The starting design was a 74-residue minibinder that lay with its first and third helices against a largely helical face of its target, a histidine-containing phosphotransfer protein from Myrtoideae. All structures and outcomes here were computed, and no affinity was measured.

Target sequence: MNVGQMQLHKRLVDYKNSPITEGILDSQYLQLLGLQDESNPNLVVEVASLFFTDAEQLLNDLSRELTQQNVDFQQVDVHVDRLEGQSPSIGAPRLKNACIAFRHFRNTCQETNIPVYLRCLENMRQEFLLVKSKLETLFNLEQQIAAAGGTIPIGRPHL

Starting design: GIKKKPKKAIDLLRDVQEQDSAENIRAFQDQHKETVDSLDKLDPEDDDVQTMGMALKFLGFINDLVAEKYAASQ

The predicted pose of the binder on its target:
């Protein structure tokens, strides 16, 4: 292994642990990695890509609903519930908590208090963008190691 | 094994996200049901079974959103 490959491997190890220690990703993300093997080596990248597409759609739909003249709060609730339900699958506890906070204010504040709901939506968006940024950086590092002729661990580290 | 089970469902869901046709939505739904039914035969306390079940539920949530928008556009 050449010096450049060793430096890239060190960056990967350091970066893989950062989202876990910051609480952005939890042990469910590691369980998802454990399902990856030779028969489905890109499972995490594929699941994450599906999640990004869907979550961006949900957040955009929420923004559109909350800025209409007559807000359909039944649809707002559906979209928040869907995003909350997806968060555990990718192992994103901060995003899940942001969705729970939205529901808390939904249950305790009047429907006319749109600024509260828009602030909660912005927090949900920022938590989503944080998860996306961390995962995209990780996937980019993995591609750089592969391009340099290195090897990428496919599944969750054993032992 | 259990680790192979979601691959076909993932591929079909990608097709649904790229083109939300009735054919693609139905193909995913059929594969998803088959995969879930197969998982239901395994030990529900196995950690990999639980993680796979969560992943399949996630894929189902994504398809439900697309199918709802497709139905509304008809």
């Amino acid at each position: 292994m050449n010096v450049g490959q060793m430096q890239l491997h060190k960056r990967l190890v350091d970066y893989k642990n950062s989202p876990i220690t910051e609480g952005i990703l939890d042990s469910q993300y590691l369980q998802l990695l454990g399902l990856q093997d030779e028969s489905n080596p890109n499972l995490v990248v594929e699941v994450a890509s599906l999640f990004f597409t869907d979550a961006e759609q949900l957040l955009n739909d929420l923004s559109r609903e909350l800025t209409q003249q007559n807000v359909d709060f039944q649809q707002v609730d559906v979209h928040v519930d869907r995003l909350e339900g997806q968060s555990p699958s990718i192992g994103a506890p901060r995003l899940k908590n942001a969705c729970i906070a939205f529901r808390h204010f939904r249950n305790t504040c009047q429907e006319t208090n749109i600024p509260v709901y828009l602030r909660c939506l912005e927090n949900m968006r920022q938590e989503f963008l944080l998860v996306k940024s961390k995962l995209e950086t990780l996937f980019n590092l993995e591609q750089q190691i592969a391009a340099a002729g290195g090897t990428i661990p496919i599944g969750r580290p054993h032992l | 094994g259990i680790k192979k089970k979601p691959k076909k469902a993932i591929d079909l869901l990608r097709d649904v996200q790229e083109q939300d046709s009735a054919e693609n939505i139905r193909a995913f739904q059929d594969q998803h049901k088959e995969t879930v039914d197969s998982l239901d035969k395994l030990d529900p306390e196995d950690d990999d079974v639980q993680t796979m079940g969560m992943a399949l539920k996630f894929l189902g949530f994504i398809n439900d959103l697309v199918a709802e928008k497709y139905a509304a556009s008809q």

Binder helix 1 ran past target Glu46, Ser49 and Leu50. Helix 3 stretched from target Leu35, across Pro88, Ser89 and Gln86, to a charged patch formed by target Asp54, Asp61 and Arg82. Each variant was built on the running best, initially this design, and compared with it.

## Variant 1: position 68

Changing binder glutamate 68 to aspartate was predicted to be neutral, and the starting design was retained. The shorter acid kept the salt bridge from helix 3 to target Arg82, suggesting that either length served. Elsewhere, binder Lys3 and Lys4 lost their packing against the target at no evident cost.

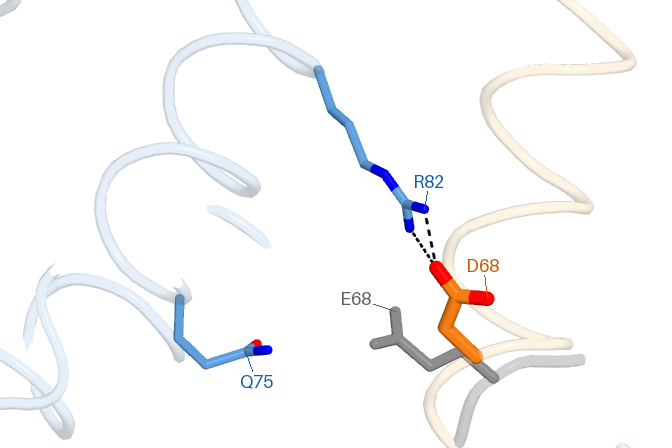
Binder glutamate 68 (gray) to aspartate (orange), with target Gln75 and Arg82 in blue. Each close-up shows one of several predicted models, with close polar atoms joined by dashes; the description keeps to bonds found in a majority of the models.

## Variant 2: position 54

The substitution of binder methionine 54 to glycine was predicted to be strongly deleterious. Met54 had rested against target Gln28, Pro88 and Ser89, and the variant could not be placed reliably. Glycine probably forfeited that packing while loosening helix 3.

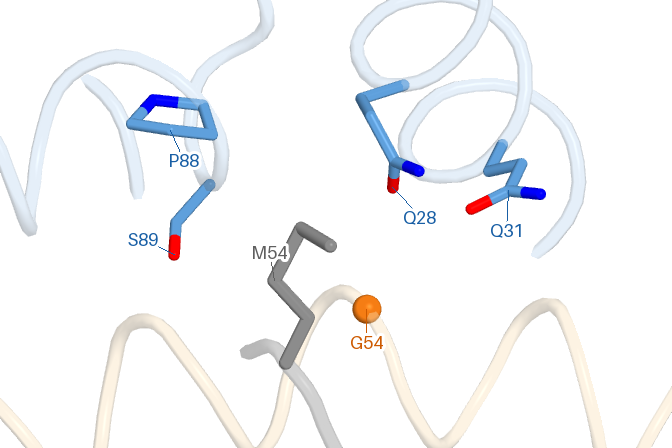
Binder methionine 54 to glycine, with target Gln28, Gln31, Pro88 and Ser89.

## Variant 3: positions 7 and 61

Binder lysine 7 to serine and phenylalanine 61 to tyrosine were together predicted to be deleterious. Lys7 had touched target Asn40 and paired with Glu46, while Phe61 had covered target Gly85 and Gln86. Without a dependable model, the effects of the lost charge and the enlarged aromatic side chain could not be separated.

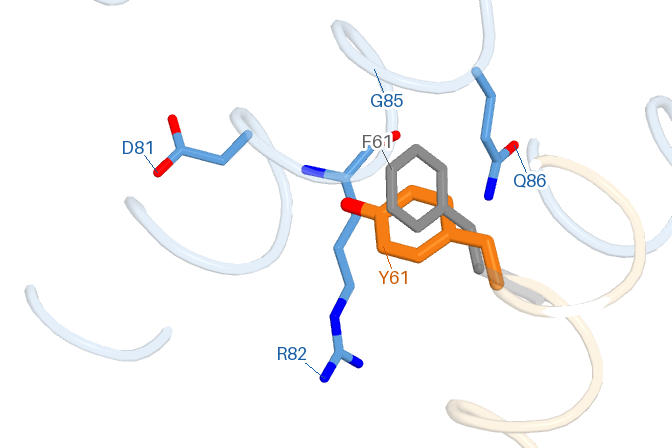
Binder phenylalanine 61 to tyrosine, with target Asp81, Arg82, Gly85 and Gln86.

## Variant 4: positions 3 and 14

A strongly deleterious effect was predicted for binder lysine 3 to tryptophan with arginine 14 to histidine. Lys3, in the opening loop, had hydrogen-bonded to the backbone of target Gly34, and Arg14 to target Ser49 and the Glu46 backbone. The new arrangement was uncertain, and either substitution could have been responsible.

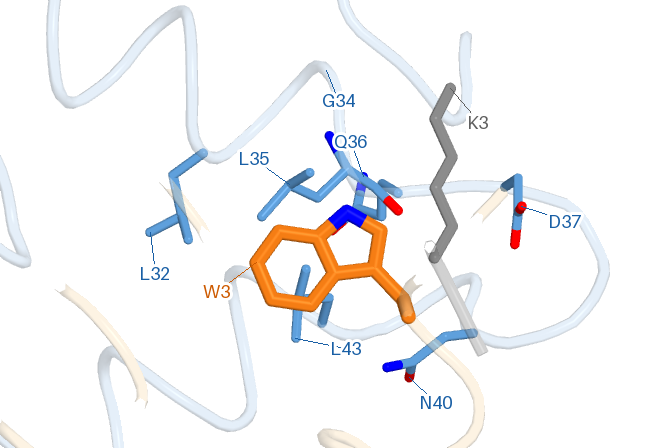
Binder lysine 3 to tryptophan, overlaid on the earlier pose, with target residues including Gly34, Leu35 and Asp37.

## Variant 5: position 54

Changing binder methionine 54 to tyrosine was predicted to be strongly deleterious. No trustworthy complex emerged, but a rigid ring may have fitted poorly where the flexible methionine had settled among target Gln28, Pro88 and Ser89.

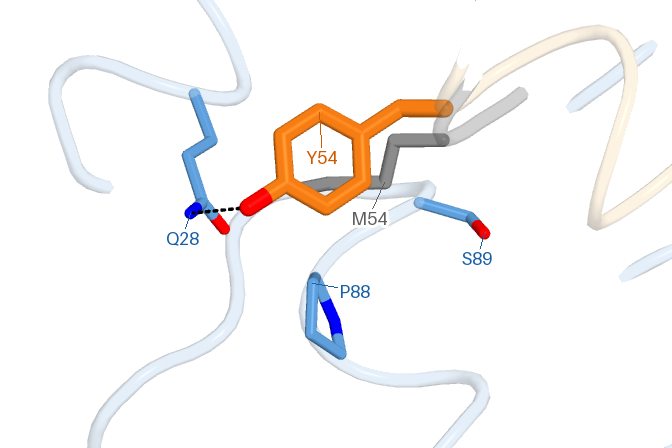
Binder methionine 54 to tyrosine, with target Gln28, Pro88 and Ser89.

## Variant 6: position 54

For binder methionine 54 to lysine, the prediction was deleterious, though less so than for glycine or tyrosine. Its contacts were unresolved. Lysine resembles methionine in length and flexibility, but its charge was plausibly unwelcome beside target Pro88.

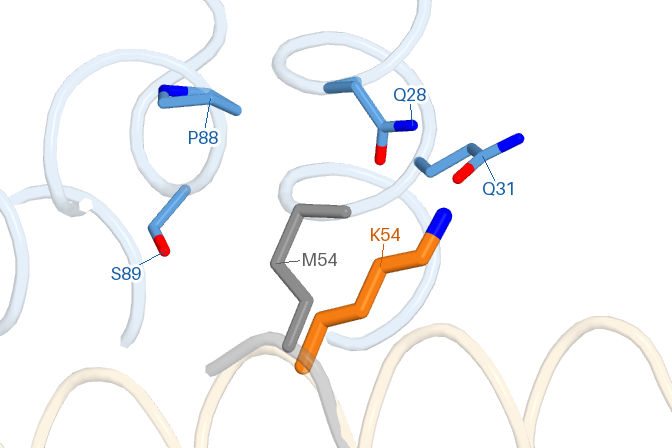
Binder methionine 54 to lysine, with target Gln28, Gln31, Pro88 and Ser89.

## Variant 7: position 7

Binder lysine 7 to glycine was predicted to be deleterious. Although the pose was uncertain, glycine could reproduce neither the side-chain contact with target Asn40 nor the salt bridge to Glu46. A useful positive charge here would also fit the earlier variant containing serine.

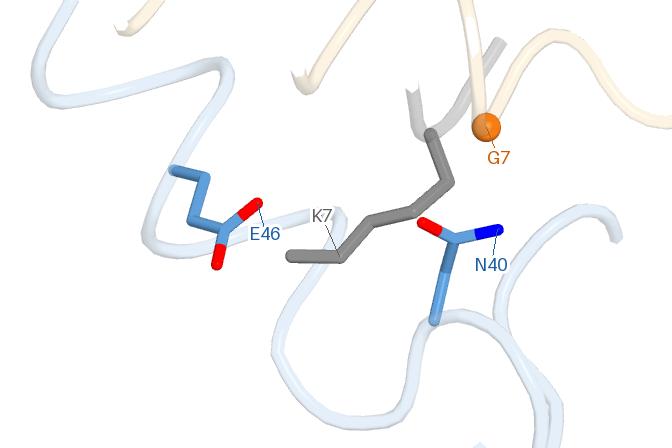
Binder lysine 7 to glycine, with target Asn40 and Glu46.

## Variant 8: position 64

The change of binder aspartate 64 to leucine was predicted to be strongly deleterious. Asp64, on helix 3, had only grazed target Arg82, and the variant had no reliable placement. The contacts did not explain so large a loss.

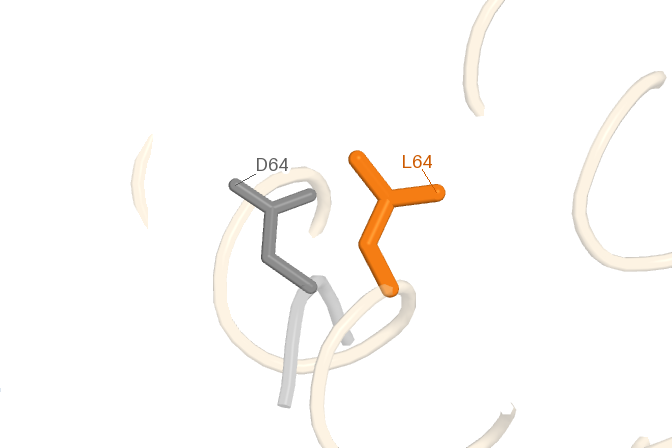
Binder aspartate 64 to leucine, overlaid on the earlier pose, with no target residue near enough to draw.

## Variant 9: position 14

A deleterious outcome was predicted for binder arginine 14 to leucine. Arg14 had leaned on target Leu50 while hydrogen-bonding to Ser49 and the Glu46 backbone. Leucine, whose contacts were undetermined, may have surrendered those bonds without adding enough packing in return.

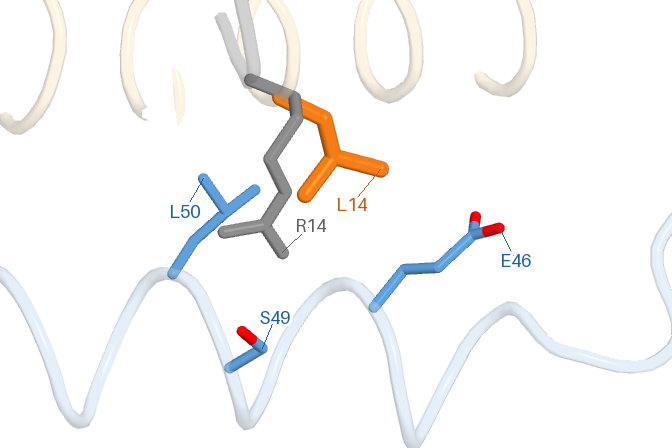
Binder arginine 14 to leucine, with target Glu46, Ser49 and Leu50.

## Variant 10: position 4

Changing binder lysine 4 to methionine was predicted to be strongly deleterious, so the starting design remained the running best. This loop residue had touched only target Ser39, too little to account for the result, and the variant gave no dependable structure.

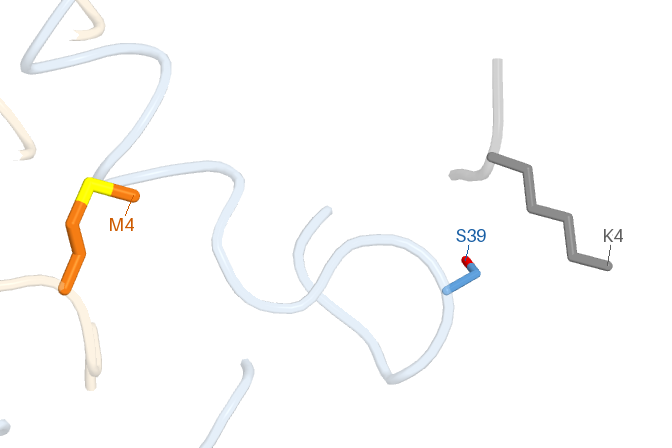
Binder lysine 4 to methionine, overlaid on the earlier pose, with target Ser39.

## Variant 11: position 61

Binder phenylalanine 61 to serine was predicted to be beneficial and became the running best. The ring had lain against target Gly85 and Gln86, whereas serine hydrogen-bonded to Gln86. A small polar group apparently suited this polar spot better, even though binder Lys69 lost contact with target Gln57.

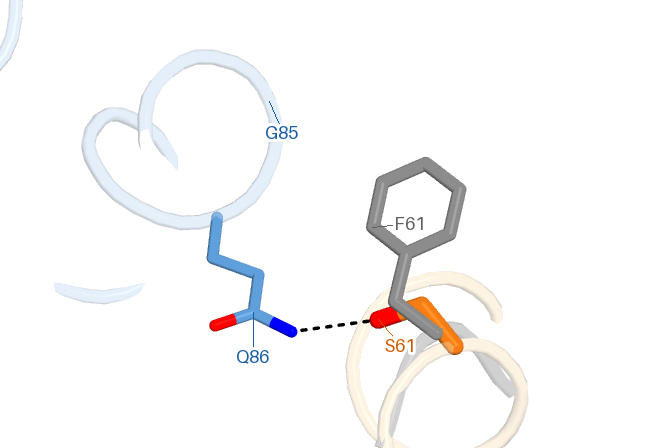
Binder phenylalanine 61 to serine, with target Gly85 and Gln86.

## Variant 12: position 14

For binder arginine 14 to phenylalanine, the prediction was beneficial, and the substitution was carried forward with Ser61. In the Ser61 design, Arg14 had merely brushed target Glu46 and Leu50, whereas phenylalanine packed against both and against Ser49. Its broad ring probably covered this surface better than leucine could, although leucine had been tested while arginine still held its hydrogen bonds.

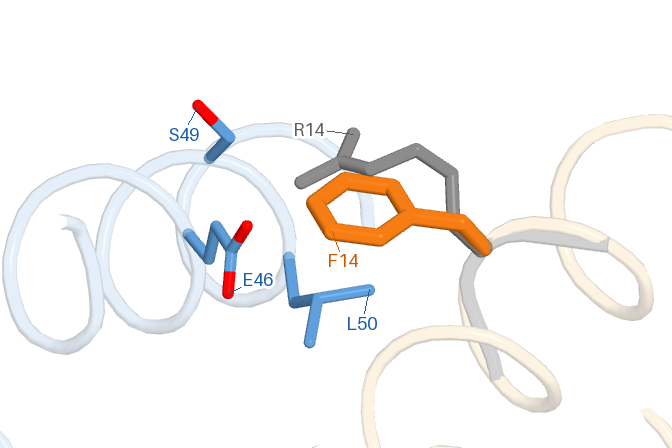
Binder arginine 14 to phenylalanine, with target Glu46, Ser49 and Leu50.

## Variant 13: position 65

The substitution of binder leucine 65 to histidine was predicted to be strongly deleterious. Leu65 had made a hydrophobic contact with target Leu58. The variant could not be positioned with confidence, and in this background the polar ring perhaps failed to replace that contact.

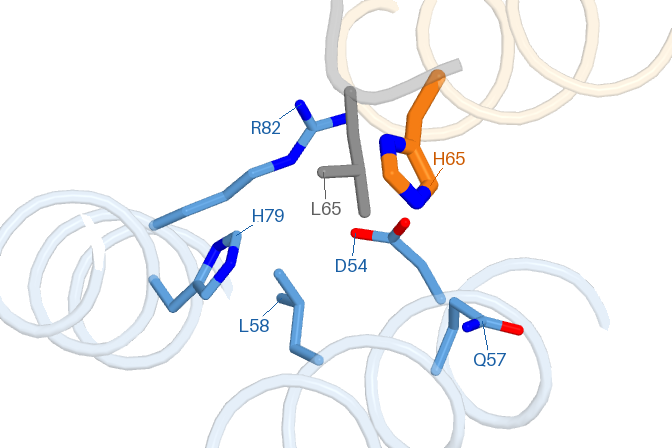
Binder leucine 65 to histidine, with target Asp54, Gln57, Leu58, His79 and Arg82.

## Variant 14: positions 47 and 65

Together, binder aspartate 47 to glutamine and leucine 65 to histidine were predicted to be strongly deleterious. Asp47, on helix 3, had no persistent target partner, and the new pose was unreliable. The result resembled that of histidine alone, revealing little about glutamine except that it offered no rescue.

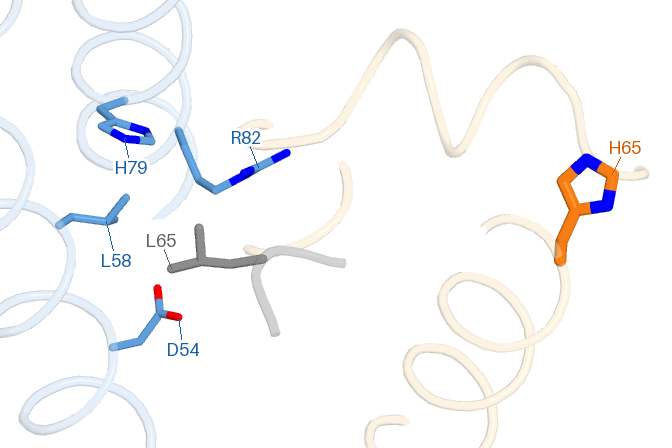
Binder leucine 65 to histidine, overlaid on the earlier pose, with target Asp54, Leu58, His79 and Arg82.

## Variant 15: positions 58 and 65

Binder phenylalanine 58 to leucine with leucine 65 to histidine was predicted to be strongly beneficial, and both entered the running best. Binder Leu58 kept the ring's contacts with target Phe51, Gln86 and Ser89 but not Val47. His65 still touched target Leu58, hydrogen-bonded to Asp54 and Asp61, and packed against Asp54, Gln57 and Arg82. Binder Thr51 also reached target Leu32, while binder Ser61 gained packing against target Gln86 and a backbone hydrogen bond to Arg82.

Because histidine alone had been deleterious, the smaller residue at binder position 58 may have let helix 3 settle so that His65 could reach the acids. The leucine substitution was never tested alone, however, so the gain belonged to the pair.

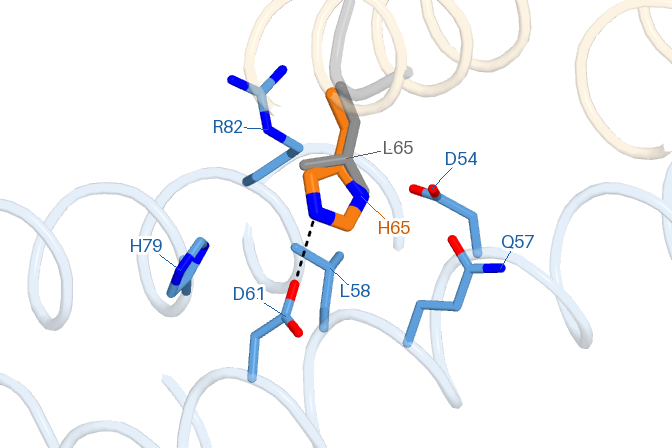
Binder leucine 65 to histidine, with target Asp54, Gln57, Leu58, Asp61, His79 and Arg82.

## Variant 16: position 14

Returning binder phenylalanine 14 to arginine was predicted to be neutral, and Phe14 was kept. Packing against target Glu46, Ser49 and Leu50 gave way to a salt bridge with Glu46. In this background the two kinds of interaction seemed roughly equivalent.

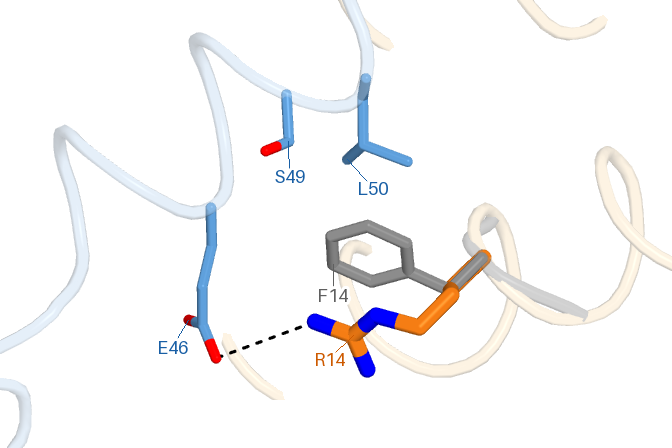
Binder phenylalanine 14 to arginine, with target Glu46, Ser49 and Leu50.

## Variant 17: positions 65 and 68

Binder histidine 65 to tyrosine with glutamate 68 to isoleucine was predicted to be strongly deleterious and was not retained. No credible pose was obtained. Isoleucine could not form the salt bridge to target Arg82, and tyrosine may have been too long to preserve the bonds to target Asp54 and Asp61, but neither effect was isolated.

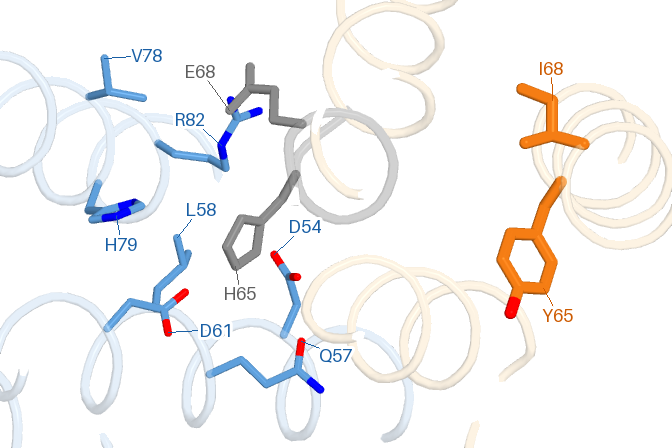
Binder histidine 65 to tyrosine and glutamate 68 to isoleucine, overlaid on the earlier pose, with target residues including Asp54, Asp61 and Arg82.

## The final design and the target's preferences

The best design overall was variant 15, which carried Phe14, Leu58, Ser61 and His65. It ranked far above the start, and its interface was predicted with confidence.

Final design: GIKKKPKKAIDLLFDVQEQDSAENIRAFQDQHKETVDSLDKLDPEDDDVQTMGMALKLLGSINDHVAEKYAASQ

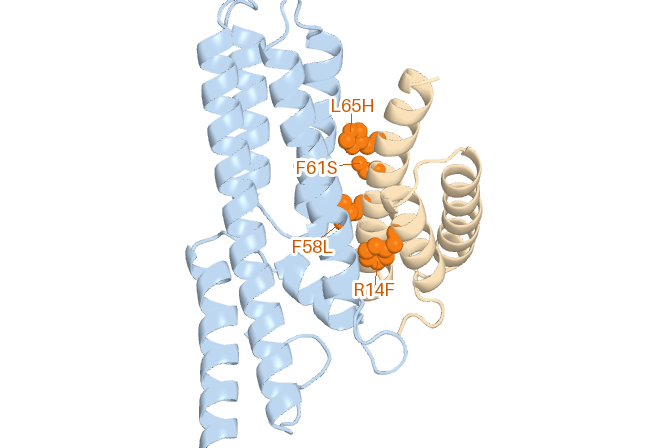
The final complex, with the target pale blue, the binder pale orange and side chains differing from the start as orange spheres.

On binder helix 1, the predictions favored a positive charge at position 7, facing target Glu46. Position 14 accepted either phenylalanine over target Leu50 or arginine beside Glu46, their relative merit depending on the background.

On helix 3, they favored flexible, uncharged methionine at position 54 against target Pro88, and a small hydrogen-bonding residue at 61 facing target Gln86. Leucine at binder position 58 was favored jointly with histidine at 65, which engaged target Asp54 and Asp61. Either acid at binder position 68 could pair with target Arg82.

The predictions argued against glycine, tyrosine or lysine at binder position 54, glycine at 7, leucine at 14, and histidine at 65 while Phe58 remained. They also favored keeping binder Lys4 and Asp64, where hydrophobic replacements were costly despite sparse contact with the target.